Substitutions in a minibinder against an SRPBCC domain-containing protein

The target is an SRPBCC domain-containing protein from an Acidobacteriota bacterium.

Target sequence: MTRREGAPGNGITKKVWIQASAETVYRALTEPGLLAHWFCDKASCDPREGGELLAEWHHGKDRRRGRAVITRLQPGRAMDLAWIDDGQGADPPSRHTLSYEIRSKSGMTELVMTDRDDAPTDEETLEFLTDGWNSVLLELKDFCENRERTAKKGADARS

Starting binder sequence: MKLIELFRKLKKLKAENDKKGVREVAKQMLKKLKNGEVKPESEQHLLDIILAKYQRWINEEDQ

All structures and binding changes here are a computer model's predictions, not measurements.

The first candidate puts tryptophan in place of the binder's Ile50, a third-helix residue resting on the target's Phe128 and Gly132. This is expected to hurt binding. The tryptophan reaches the target's Ser135 and hydrogen-bonds to the Gly132 backbone, but it leaves Phe128, as does the binder's Leu3. The larger ring may disturb the packing around that phenylalanine. The starting binder remains the working design.

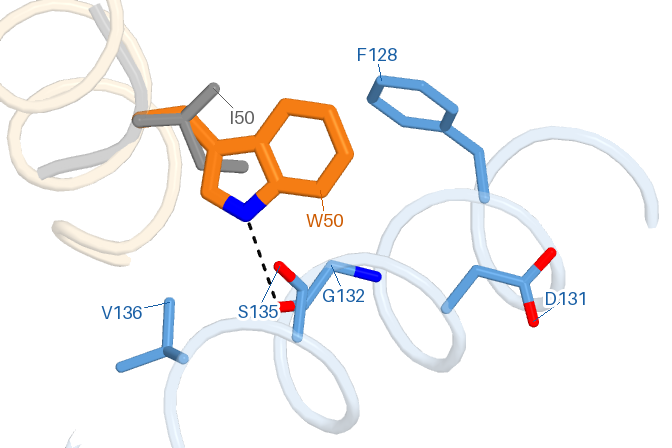
Tryptophan in place of Ile50 near Phe128, Gly132 and Ser135, with the old side chain gray, the new one orange and target residues blue. Only one of the repeated predictions is pictured each time, with dashes for its possible hydrogen bonds; some don't hold up in repeat predictions, and the text doesn't count them.

Next come phenylalanine in place of Asp48 and isoleucine in place of Ala52. Both original residues touch the target's Trp57, and Asp48 also contacts His59 and forms a salt bridge with Arg64. The pair is far inferior by the score and is discarded. The model cannot place this binder with confidence. Added bulk near Trp57 or the lost polar contact could be responsible, but the two substitutions cannot be separated.

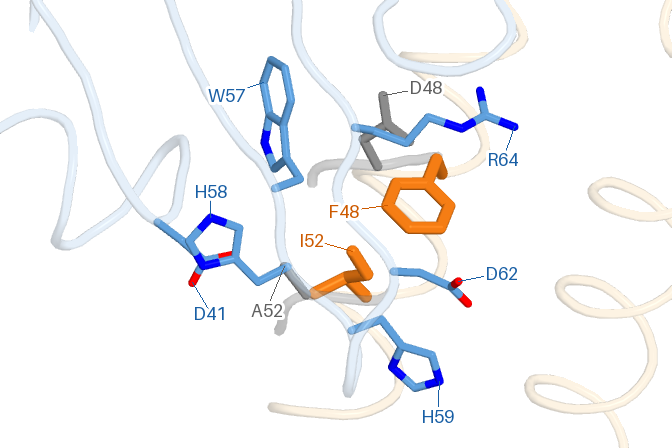
Phenylalanine at 48 and isoleucine at 52, with the target's Trp57, His59 and Arg64.

Alanine in place of Ile49 trims a third-helix side chain that lies against the target's Phe39, Trp57 and Val136. It is expected to help greatly, and this becomes the working design. Alanine retains only Phe39, while in the binder's first helix Ile4 gains the target's Asp131, and Phe7 gains both Asp131 and Gly132. Perhaps this particular binder settles differently with the smaller residue, although the contacts do not account for so large a gain.

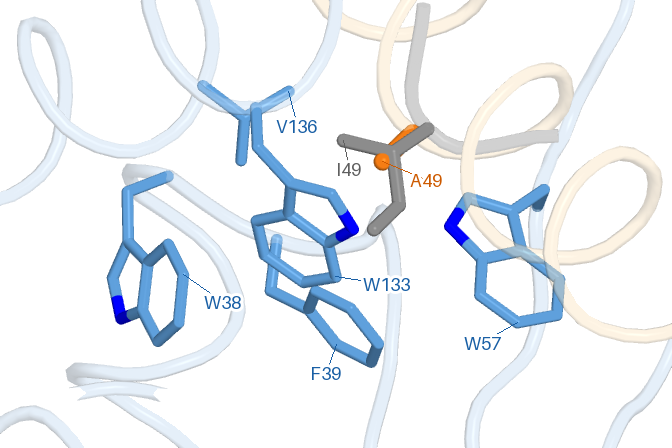
Alanine in place of Ile49, with the target's Phe39, Trp57 and Val136.

In the first helix, the next candidate has methionine in place of Phe7 and lysine in place of Arg8. Phe7 covers the target's Phe128, Asp131 and Gly132, and Arg8 pairs with Glu127. By the score the result is inferior, so neither is kept. Lysine preserves the salt bridge, whereas methionine touches only Phe128. Losing the broad aromatic face is a plausible cause, though the lysine may contribute.

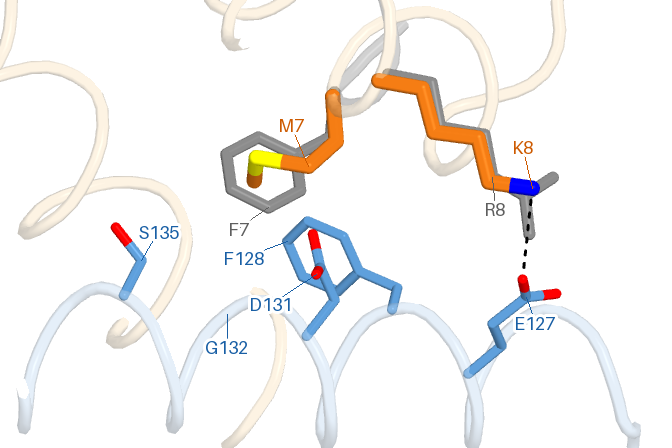
Methionine at 7 and lysine at 8, with the target's Glu127, Phe128, Asp131 and Gly132.

Glutamine in place of Lys34 alters a second-helix residue that forms a salt bridge with the target's Asp62. Predicted binding is about the same, and the lysine stays. Glutamine hydrogen-bonds to the same aspartate, suggesting that a neutral polar partner serves as well as a charged one.

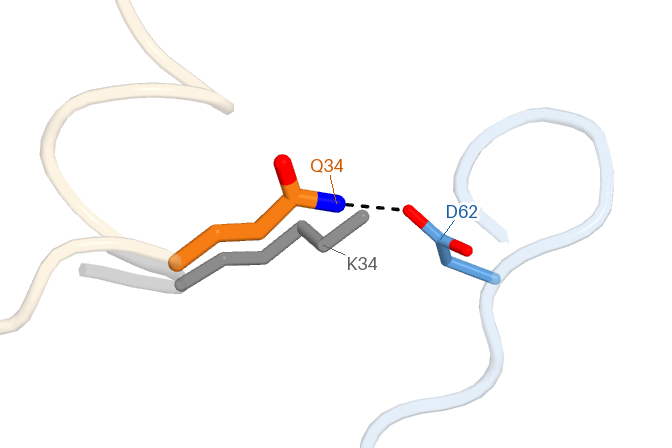
Glutamine in place of Lys34 beside the target's Asp62.

Late in the binder's third helix, Arg56 pairs with the target's Asp41 and hydrogen-bonds to the Cys40 backbone. With serine in place of Arg56, the score hardly moves, and the working design is unchanged. Serine makes no lasting contact with the target. The arginine's bonds may be worth little, since exposed charges also interact well with water, or new contacts elsewhere may compensate.

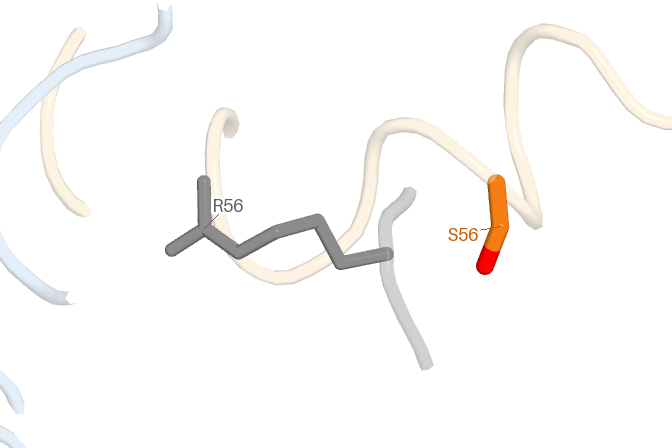
Serine in place of Arg56, with the old binder overlaid on the new pose and no target residue near enough to draw.

The following candidate combines lysine in place of Leu30 with serine in place of Asp48. Leu30, in the second helix, leans on the target's His59, while Asp48 contacts Trp57, His59 and Arg64. The combination is superior by the score and becomes the working design. Lysine still lies against His59 and adds a hydrogen bond to its backbone. Serine keeps all three partners, trading the Arg64 salt bridge for a hydrogen bond. This polar patch may suit the new bonding pattern, but neither substitution can be credited alone.

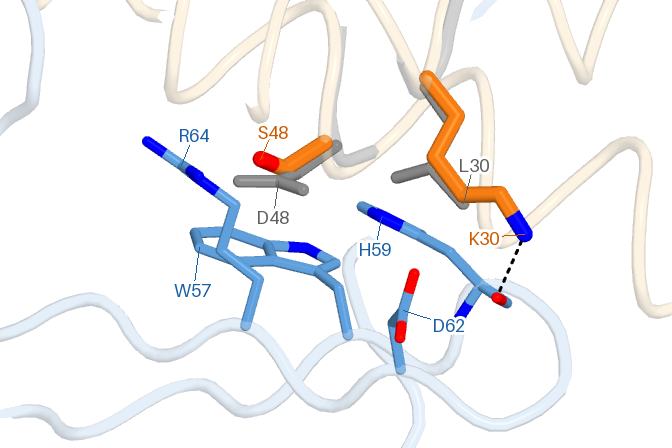
Lysine at 30 and serine at 48, with the target's Trp57, His59, Asp62 and Arg64.

Phenylalanine in place of Leu46 changes a third-helix residue nestled among the target's Phe128, Leu129, Gly132, Trp133 and Val136. This is expected to hurt badly, and leucine is retained. The ring loses Leu129, and the binder's His45 loses its hydrogen bond to the target's Asp85. The pocket is largely hydrophobic, but it probably cannot accommodate a wide, rigid ring without shifting the helix.

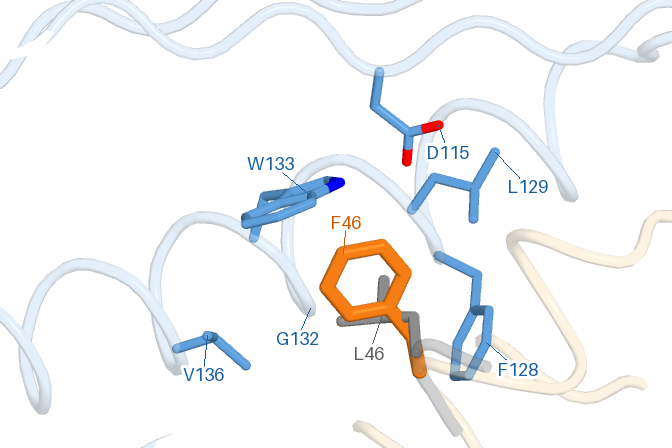
Phenylalanine in place of Leu46, with the target's Phe128, Leu129, Trp133 and Val136.

Isoleucine in place of Ala49 restores the starting residue where alanine now touches the target's Phe39 and Trp57. The score is essentially level, and alanine stays. Isoleucine regains the target's Val136 as the binder's Leu46 loses it. The earlier advantage of alanine therefore does not recur with Lys30 and Ser48 present. It may depend on the surrounding sequence, and it does not establish that this site needs a small residue.

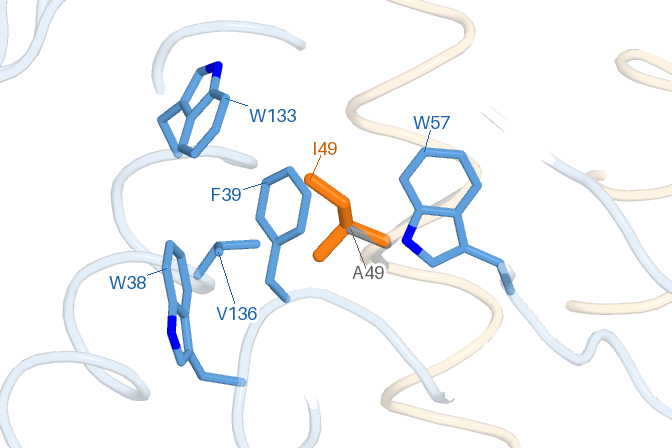
Isoleucine in place of Ala49, with the target's Phe39, Trp57 and Val136.

Valine in place of Leu46 shortens the side chain in the pocket running from the target's Phe128 to Val136. No real change in binding is expected, and the substitution is not adopted. Valine gives up Val136 but holds Phe128, Leu129, Gly132 and Trp133. Taken with the phenylalanine result, this suggests that the pocket tolerates a little empty space more readily than extra bulk.

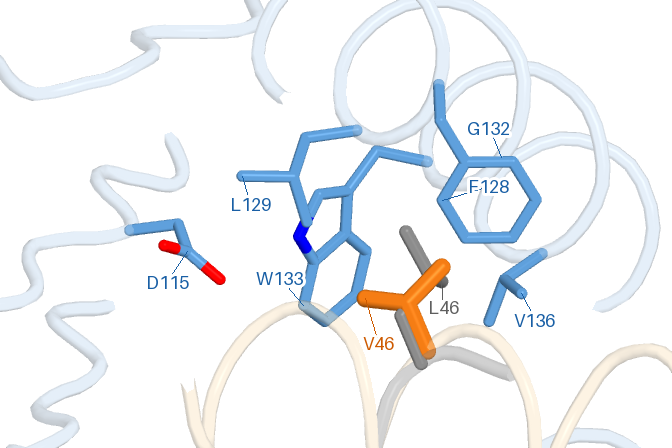
Valine in place of Leu46, with the target's Phe128, Leu129, Gly132 and Trp133.

At the start of the first helix, alanine in place of Leu3 cuts back a residue touching the target's Phe128. The two designs are comparable by the score, so Leu3 remains. Alanine still reaches Phe128, which suggests that the rest of the leucine side chain adds little.

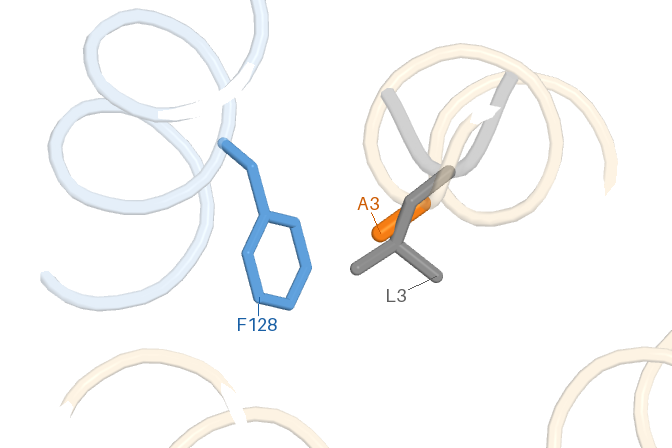
Alanine in place of Leu3 beside the target's Phe128.

Another candidate has asparagine in place of Lys30, which lies on the target's His59 and bonds to its backbone. Its predicted effect is neutral, and lysine is kept. Asparagine stays against His59 but directs its hydrogen bonds to the target's Asp62 and Arg64. One set of polar contacts apparently replaces another, with no need for a positive charge.

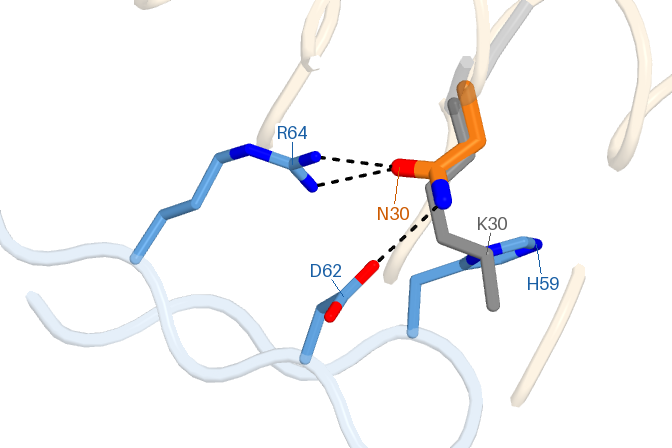
Asparagine in place of Lys30, with the target's His59, Asp62 and Arg64.

Glutamine in place of Glu41 comes together with glycine in place of Ala49. Glu41, at the start of the third helix, sits near the target's negatively charged Asp85, contacts Gly87 and Pro93, and bonds through its backbone to Ser94 and Asp117. Ala49 touches the target's Phe39 and Trp57. The score shows no clear difference, and neither is carried forward. Glutamine removes the like-charge pairing and preserves both backbone bonds, while glycine only grazes the two rings. Either both changes matter little or their effects cancel.

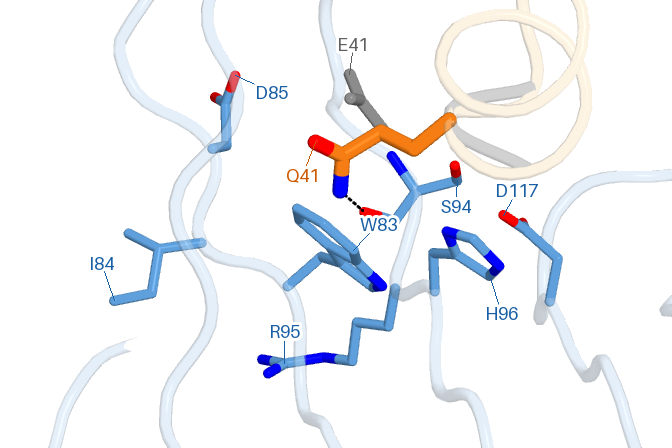
Glutamine in place of Glu41, with the target's Asp85, Ser94 and Asp117.

In the same turn of helix, a candidate takes proline in place of Glu41 and asparagine in place of Glu43. Glu41 makes the backbone bonds just described, and Glu43 hydrogen-bonds to the target's Thr125 and lies against Phe128 and Leu129. The pair is expected to hurt and is set aside. Proline now touches Phe128, and asparagine bonds to the target's His96 and Asp115, so this segment seems to have shifted. Proline has no backbone amide hydrogen to donate, which could explain some of the lost bonding, but the asparagine may share responsibility.

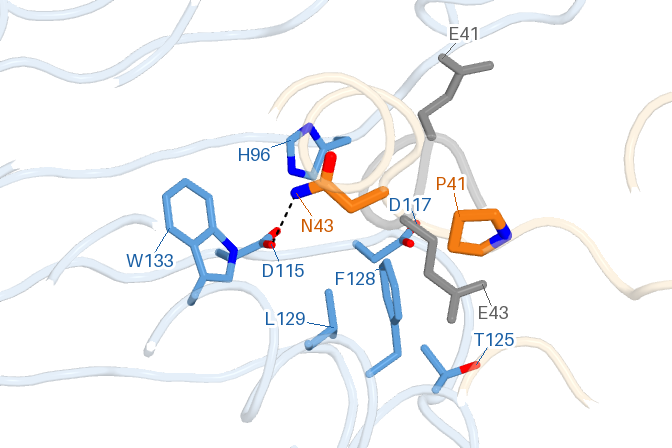
Proline at 41 and asparagine at 43, with the target's His96, Asp115, Thr125 and Phe128.

Valine in place of Ile4 removes one carbon from a first-helix residue touching the target's Glu127, Phe128 and Asp131. Modelled binding holds steady, and isoleucine stays. Valine keeps the first two contacts, and the binder's Lys11 loses its salt bridge to Asp131. Continued cover of Phe128 may be what matters most here.

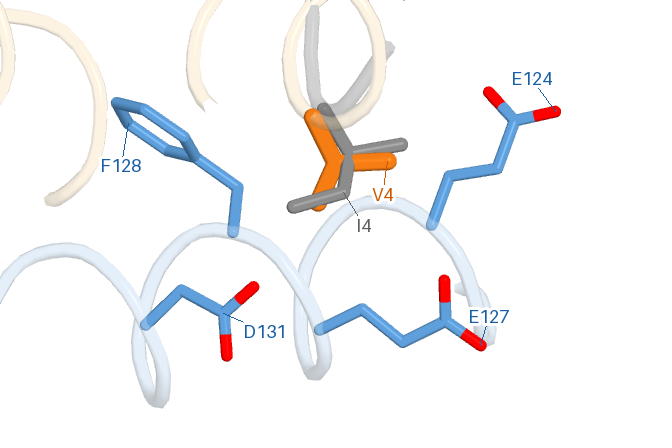
Valine in place of Ile4, with the target's Glu127, Phe128 and Asp131.

The next pairing is valine in place of Leu3, which touches the target's Phe128, and aspartate in place of Lys34, which pairs with Asp62. This candidate is on a par with the working design by the score and does not replace it. Valine maintains the Phe128 contact. Aspartate sits near the like-charged Asp62 but forms a salt bridge with the target's Arg64. With both charges available, this patch can apparently partner either sign.

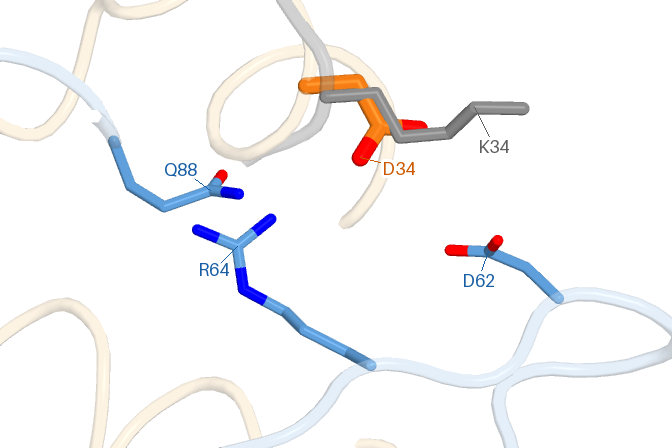
Aspartate in place of Lys34, with the target's Asp62 and Arg64.

Glutamate in place of Lys30 is combined with arginine in place of Leu47. Lys30 contacts the target's His59, and Leu47, in the third helix, lies on Phe128. The result is far inferior by the score and is dropped. Glutamate bonds to His59 but sits near the negative Asp62, while arginine brings a charge to the hydrophobic contact at Phe128. The binder's Lys2 and Arg8 also lose their salt bridges to the target's Glu124 and Glu127. Either substitution could be costly, although the tolerated aspartate at 34 cautions against blaming like charges alone.

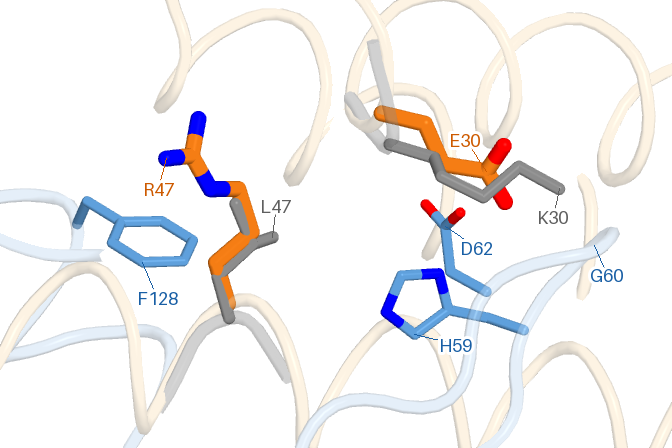
Glutamate at 30 and arginine at 47, with the target's His59, Asp62 and Phe128.

The best design overall carries lysine in place of Leu30, serine in place of Asp48 and alanine in place of Ile49. It is far superior to the starting binder by the score, and its interface is predicted with confidence.

Final binder sequence: MKLIELFRKLKKLKAENDKKGVREVAKQMKKKLKNGEVKPESEQHLLSAILAKYQRWINEEDQ

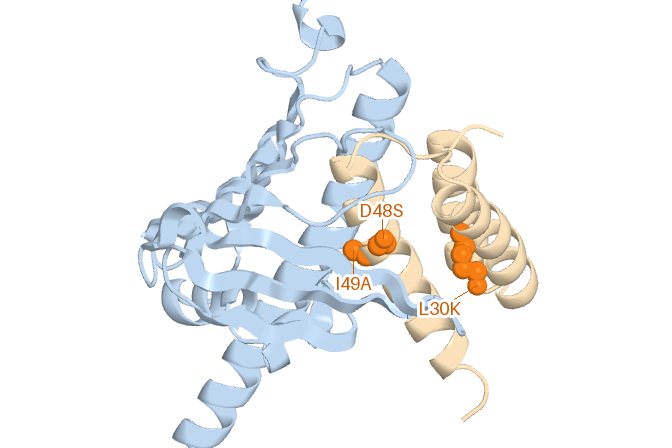
The whole final complex, with the target pale blue, the binder pale orange and the side chains that differ from the start as orange spheres.

The predictions favor a binder that covers the target's Phe128 and Gly132 with well-fitted hydrophobic side chains: leucine or valine at binder position 46, isoleucine at 50 and, on evidence from paired substitutions, phenylalanine at 7 and leucine at 47. Positions 3 and 4 accept smaller hydrophobic residues. Position 49, facing the target's Phe39 and Trp57, does well with alanine, though isoleucine matches it in the final sequence.

Around the target's His59, Asp62 and Arg64, the model favors hydrogen-bonding residues, with serine at binder position 48 alongside lysine or asparagine at 30. The salt bridges from positions 34 and 56 appear individually dispensable, whereas the backbone bonds from position 41 to the target's Ser94 and Asp117 look worth preserving.

Above all, the predictions argue against large aromatic rings at binder positions 46 and 50. They also disfavor phenylalanine at 48 with isoleucine at 52, proline at 41 with asparagine at 43, and glutamate at 30 with arginine at 47.